The site on this target, a GNAT acetyltransferase domain-containing protein from Treponema, mixes exposed hydrocarbon with charged and amide side chains across strands, loops and helices. A binder has to cover the greasy parts without burying polar groups unpaired.

Target sequence: MNHLSVILKSKNLQLRPITESDTDMIVLWRNKEDVRKNFLYREVFTSKIHQTWLKEKVFTGKVVQFIIEIPSINGDFIPIGSVYLRDIDYDNSSAEFGIFIGDESAHSKGIGSESAKLILNYGHTQLGLHRIFLRLIADNVAAYKAYRKAGFITEGIFRDMKKIDGKFIDIMFMSSIVE

Starting nanobody: QVQLQESGGGLVQAGGSLRLSCAASGNIDDINVMGWYRQAPGKERELVASISNLGYIEYADSVKGRFTISRDNAKNTVYLQMNSLKPEDTAVYYCAALVLYTDSGLIIVISSTKYWGQGTQVTVSS

Every structure and binding outcome described here was computed, and none was measured. Numbering runs sequentially along each chain and follows no antibody scheme.

In the starting model, binder V33, Y37, L47, S50 and L98 surrounded target I73. Binder D29, N32 and N53 hydrogen-bonded to the target's K11–N12 loop, while CDR2 residues L54 and Y56 lay against target I111 and I70, respectively. Each candidate was compared with the incumbent, the best design up to that point.

Under I107Q, predicted binding was better. The CDR3 isoleucine had only grazed target I7 and K9, and the glutamine only grazed K9 and L118. A polar side chain may suit this lightly engaged position, but the contacts did not explain the gain. The mutation was carried forward.

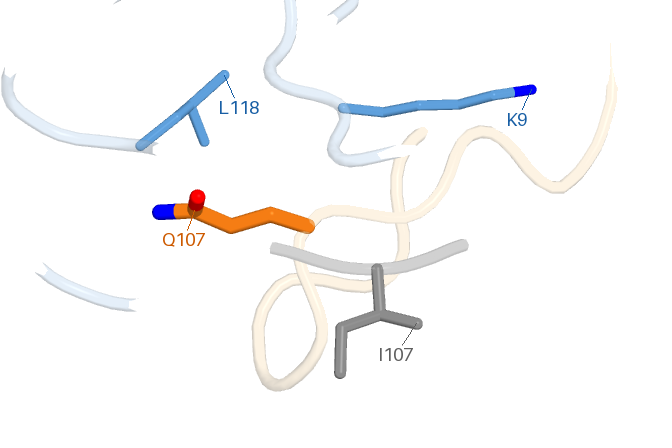
I107Q near target K9 and L118, with the old binder overlaid on the new pose, the old side chain gray, the new one orange and target residues blue. The close-ups each come from a single predicted structure, whose polar contacts are dashed; the discussion ignores those that don't recur across predictions.

The predicted effect of L54F on binding was unfavorable. Leucine had rested against target N12, I70, K109 and I111, and phenylalanine kept all but K109. In this background, the rigid ring apparently fitted less well than the branched chain.

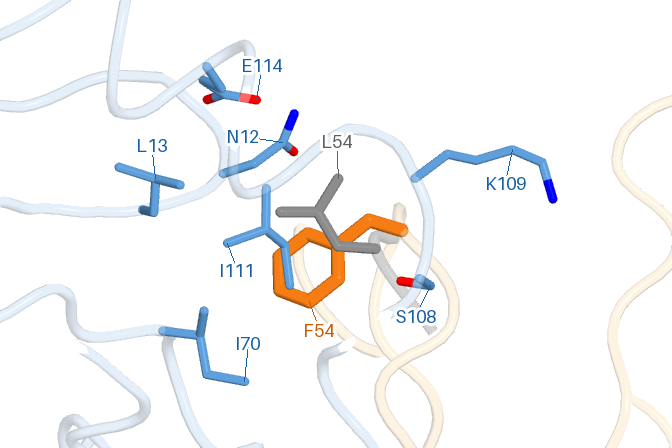
L54F with target N12, I70, K109 and I111.

Where V33I+N53M was made, predicted affinity fell sharply, and the binder could not be placed reliably. Binder V33 had touched target P71 and I73, and N53 had hydrogen-bonded to target N12. Isoleucine adds bulk and methionine lacks the amide, so either could have been responsible.

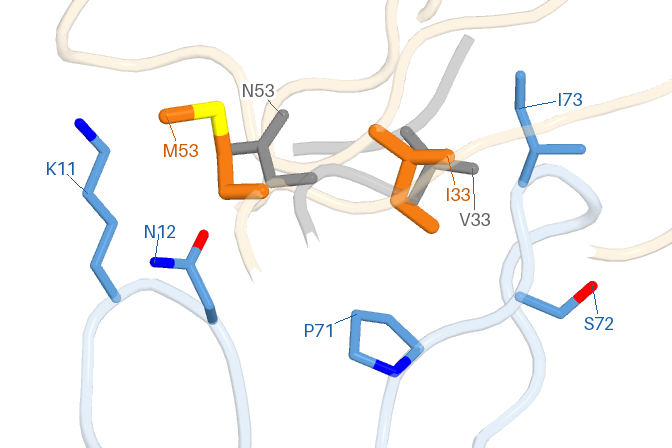
V33I+N53M with target N12, P71 and I73.

In terms of predicted binding, L54S was a step backward from the incumbent. Serine retained target I111 but lost N12, I70 and K109. It was probably too short and polar to cover this partly hydrophobic patch.

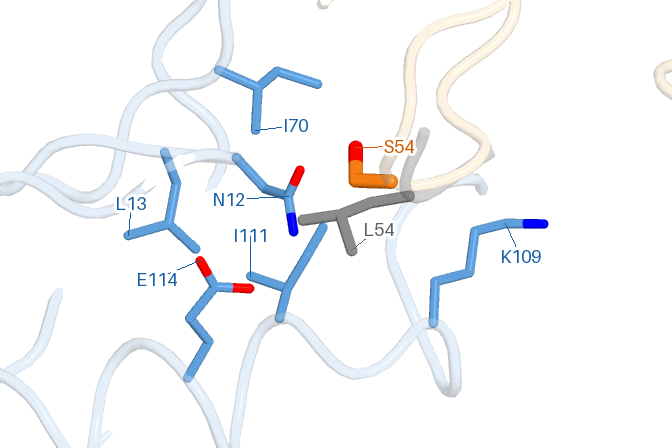
L54S with target N12, I70, K109 and I111.

Under L54F+A96K, modelled binding improved. Binder A96 had scarcely reached target I73, whereas lysine lay along it and hydrogen-bonded to its backbone and to target N74. F54 now kept the leucine's partners and added target L13. Hydrogen bonding to target K11 shifted from binder D29 to D30 and N32, and binder Y56 lost its bond to target D103.

Because L54F alone had been unfavorable, adding K96 made the difference. Lysine plausibly suited this loop by offering hydrocarbon to the isoleucine and an amine to nearby oxygens. Both mutations entered the incumbent.

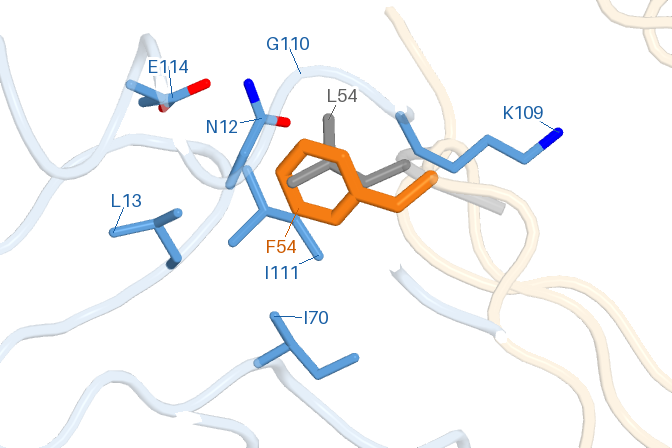
L54F with target N12, L13, I70, K109 and I111.

The computed effect of Y56W+L98V on binding was strongly unfavorable, with no dependable pose. Binder Y56 had contacted target I70, I78 and D103, while L98 had skimmed the loop around target I73. The larger indole may not have fitted, but its effect could not be separated from shortening L98.

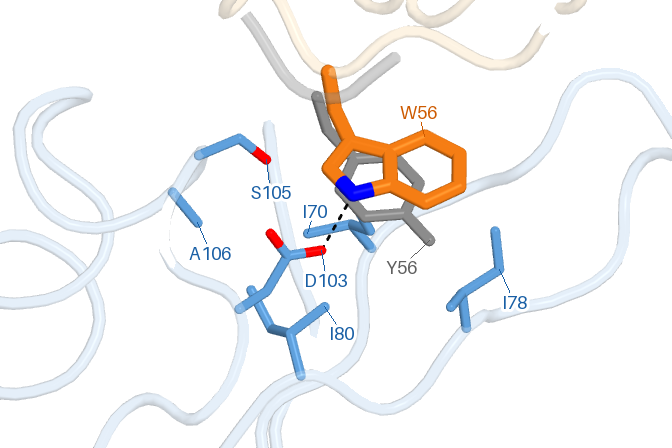
Y56W with target I70, I78 and D103.

With Y56F+K96A, predicted affinity dropped steeply. Phenylalanine held target I70 and I78 but lost D103. Alanine gave up the lysine's hydrogen bonds to target I73 and N74, and the bonding at target K11 shifted back toward its starting arrangement. Both mutations removed polar groups, and although the loss fitted an important role for K96, it did not isolate that role.

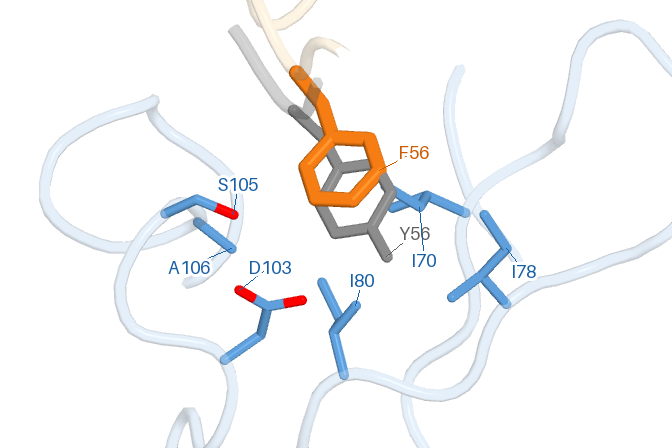
Y56F with target I70, I78 and D103.

For predicted binding, N32D+F54R was a long step back from the incumbent, and no trustworthy complex emerged. Binder N32 had hydrogen-bonded to target K11, including its backbone, and aspartate cannot donate a hydrogen bond as an amide does. Arginine also brought positive charge to the patch F54 had covered, beside target K109. Either could have cost the fit.

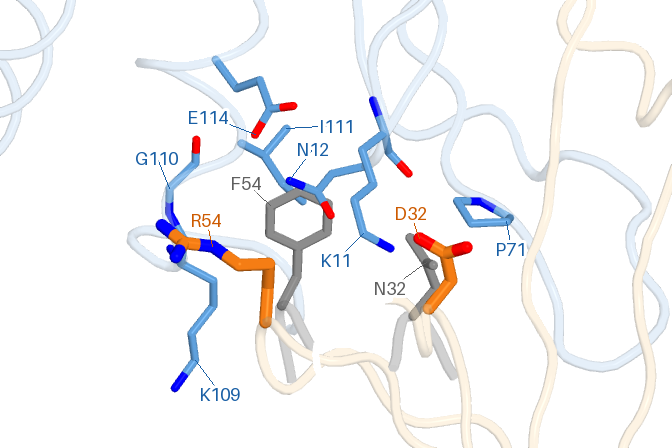
N32D+F54R overlaid on the earlier pose, with target K11, N12, K109 and I111.

Under N32D+S50N, predicted binding was much worse, again without a reliable placement. The amide at binder position 32 was lost as before, and asparagine may have crowded target I73 where binder S50 had touched it. The recurrence cast suspicion on N32D, despite the neighboring target lysine, but it was never tried alone.

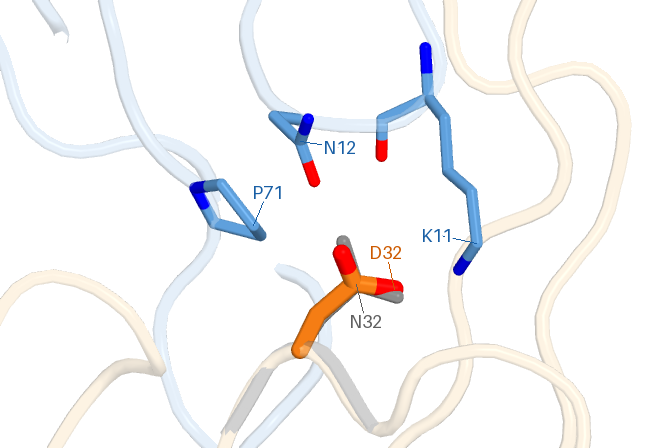
N32D overlaid on the earlier pose, with target K11, N12 and P71.

The modelled effect of G35S+K96R on binding was very unfavorable, and the pose was unresolved. Binder G35 had been at the fringe of target I73, while K96 had hydrogen-bonded to the I73–N74 loop. Arginine preserves charge but has a broader tip, and serine adds a side chain where there was none. Space around I73 may have been too tight for one or both.

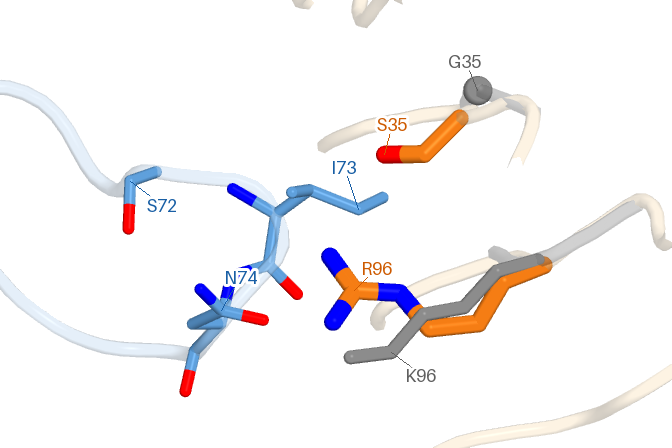
G35S+K96R overlaid on the earlier pose, with target S72, I73 and N74.

Where Y56F+K114A was made, computed affinity declined sharply. F56 kept target I70 but lost I78 and D103. Alanine removed binder K114's hydrogen bond to the backbone of target N74 and made no lasting contact of its own. New packing by binder L98 and L100 evidently did not compensate for the combined losses.

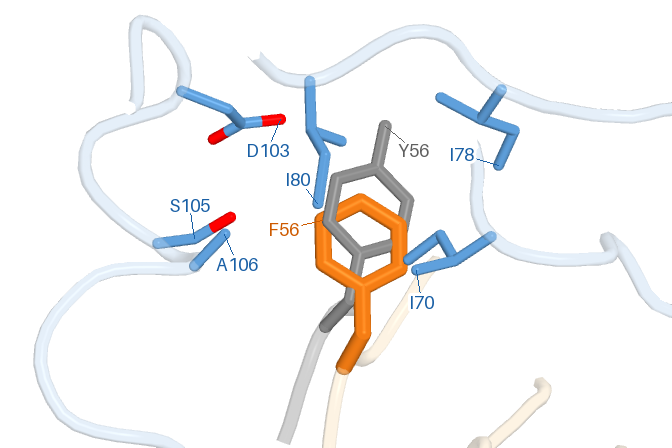
Y56F with target I70, I78 and D103.

In predicted binding, G55T+L100Y fell far behind the incumbent. Binder G55 had brushed target S105, and threonine instead touched target K109. Y100 kept target P71 and added F77, but the backbone hydrogen bond from L100 to target K11 disappeared. That loss, or a CDR2 turn that needed glycine's flexibility, could have outweighed the added packing.

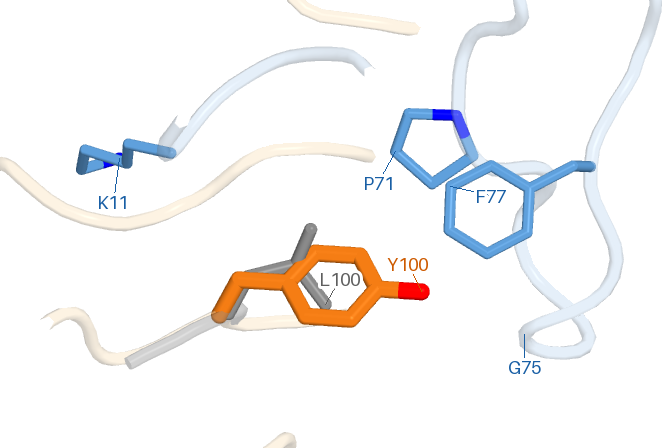
L100Y with target K11, P71 and F77.

Under S50L+G55S, binding was predicted to be far worse, and the model settled on no credible pose. Leucine might seem a natural partner for target I73, but binder S50 already touched it, so extra bulk may have clashed. The simultaneous loss of binder G55, near target S105, left the cause open.

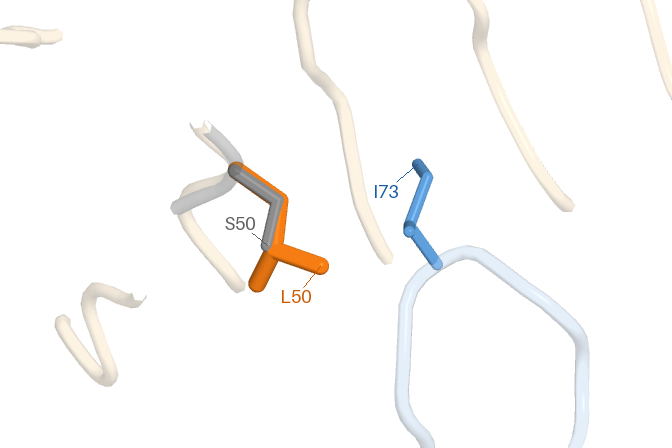
S50L overlaid on the earlier pose, with target I73.

The predicted effect of L106P+V109P on binding was strongly favorable. Binder L106 had made no persistent contact, whereas P106 formed a backbone-to-backbone hydrogen bond with target I7. Binder V109 had rested on target K9, and P109 rested on I7 instead. Binder Y56 regained its hydrogen bond to target D103 and added contact with target S105 and A106, although binder D30 and N32 each gave up a hydrogen bond to target K11.

Proline restricts backbone motion, so the pair may have held CDR3 in a shape suited to the target's N-terminal segment. Neither was tested separately, and both were carried forward.

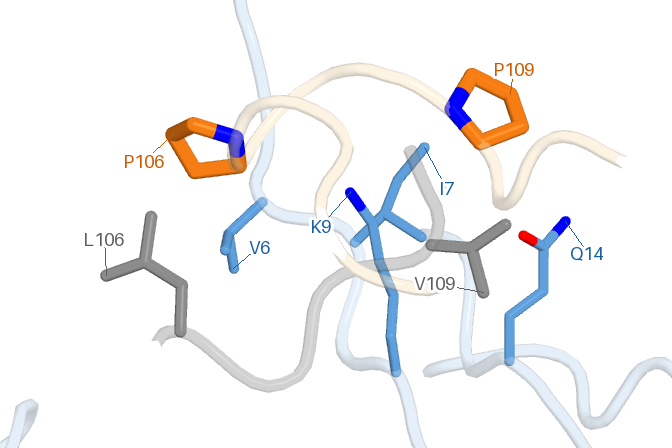
L106P+V109P with the old binder overlaid on the new pose, near target V6, I7, K9 and Q14.

With G35L+S50W, predicted affinity plunged, and no placement was convincing. Both mutations put large side chains where small binder residues had bordered target I73. Overcrowding was the likely reading, consistent with every other enlargement tried at these positions.

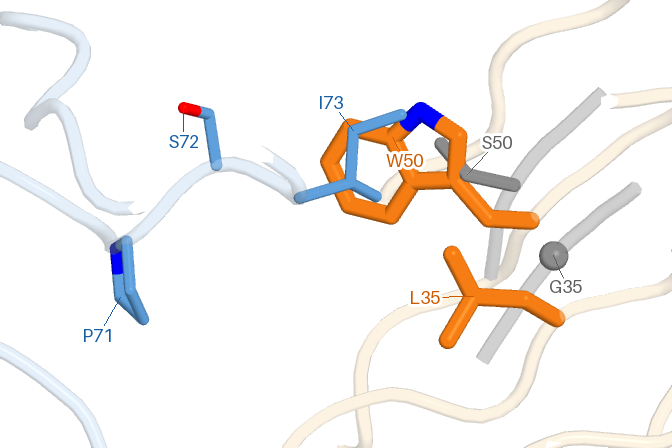
G35L+S50W with target P71, S72 and I73.

In terms of modelled binding, Y56N was a step down from the incumbent. Asparagine kept target I70 but lost S105, A106 and the hydrogen bond to D103. This single mutation suggested that polarity was not enough, and that tyrosine's ring supplied both packing surface and the reach to deliver its hydroxyl.

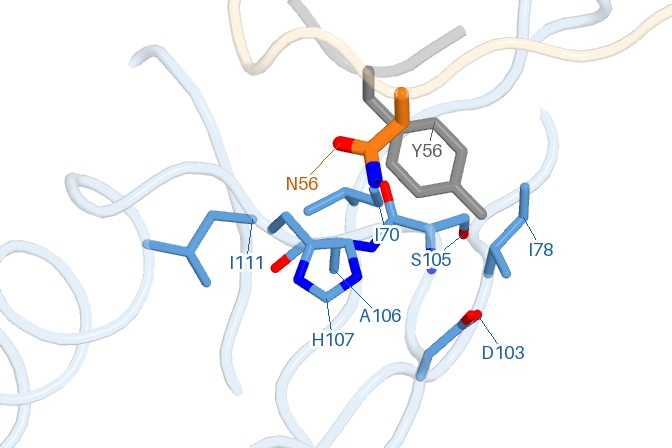
Y56N with target I70, D103, S105 and A106.

Under F54L+K96A, predicted binding was much worse. Leucine retained target N12 and I111 but lost I70 and K109, while alanine lost the backbone hydrogen bond to target I73 and nearly all contact with it. Binder N53 also lost its bond to target N12. The F54 and K96 pair therefore still appeared to matter alongside the prolines.

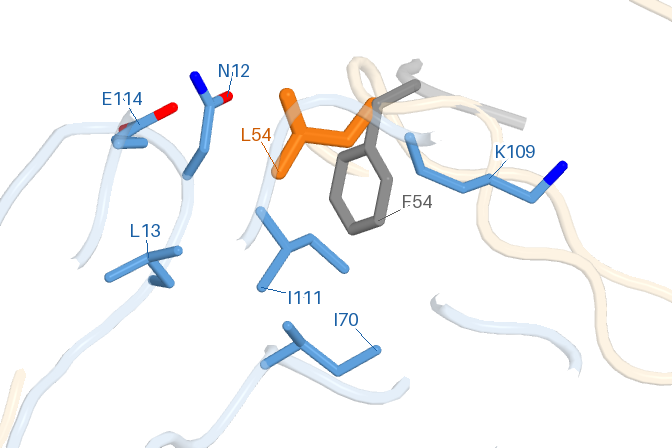
F54L with target N12, I70, K109 and I111.

The best design overall carried L54F+A96K+L106P+I107Q+V109P. It was predicted to bind far better than the starting nanobody, and its interface was modelled with confidence.

Final sequence: QVQLQESGGGLVQAGGSLRLSCAASGNIDDINVMGWYRQAPGKERELVASISNFGYIEYADSVKGRFTISRDNAKNTVYLQMNSLKPEDTAVYYCKALVLYTDSGPQIPISSTKYWGQGTQVTVSS

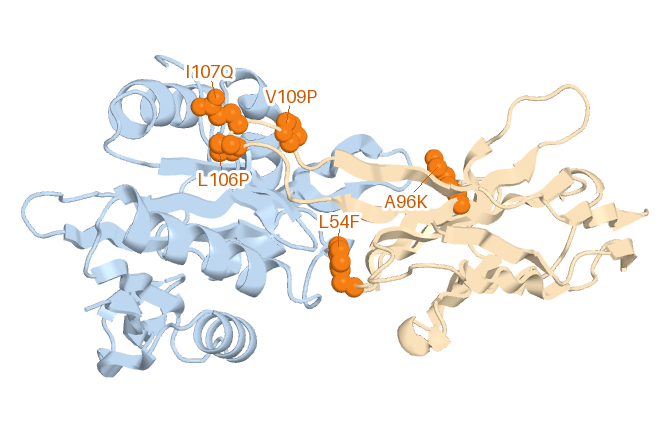
The whole final complex, with the target pale blue, the binder pale orange and side chains that differ from the start as orange spheres.

The predictions favor a binder that encloses target I73 without crowding it. That meant V33, Y37, L47 and L98 around the isoleucine, small residues at binder positions 35 and 50, and K96 bonding to its backbone, with binder Y37 and K114 bonding to target N74. In CDR2, they favor tyrosine at 56, spanning target I70 and D103, and a hydrophobic side chain at 54 against target I70 and I111, with phenylalanine favored only in the company of K96. The target's K11–N12 loop was met by polar partners: a salt bridge from binder D30 and hydrogen bonds from N32 and N53.

In CDR3, the predictions favor glutamine at 107 and the proline pair at 106 and 109 against target I7. Binder S104, G105 and I108 made backbone hydrogen bonds to target K9, and I110 covered target Q14 and F77.

They disfavor serine at binder position 54 and asparagine at 56. Added bulk around target I73, and replacement of binder N32, G55 or K96, also look best avoided, though those warnings rest on paired mutations.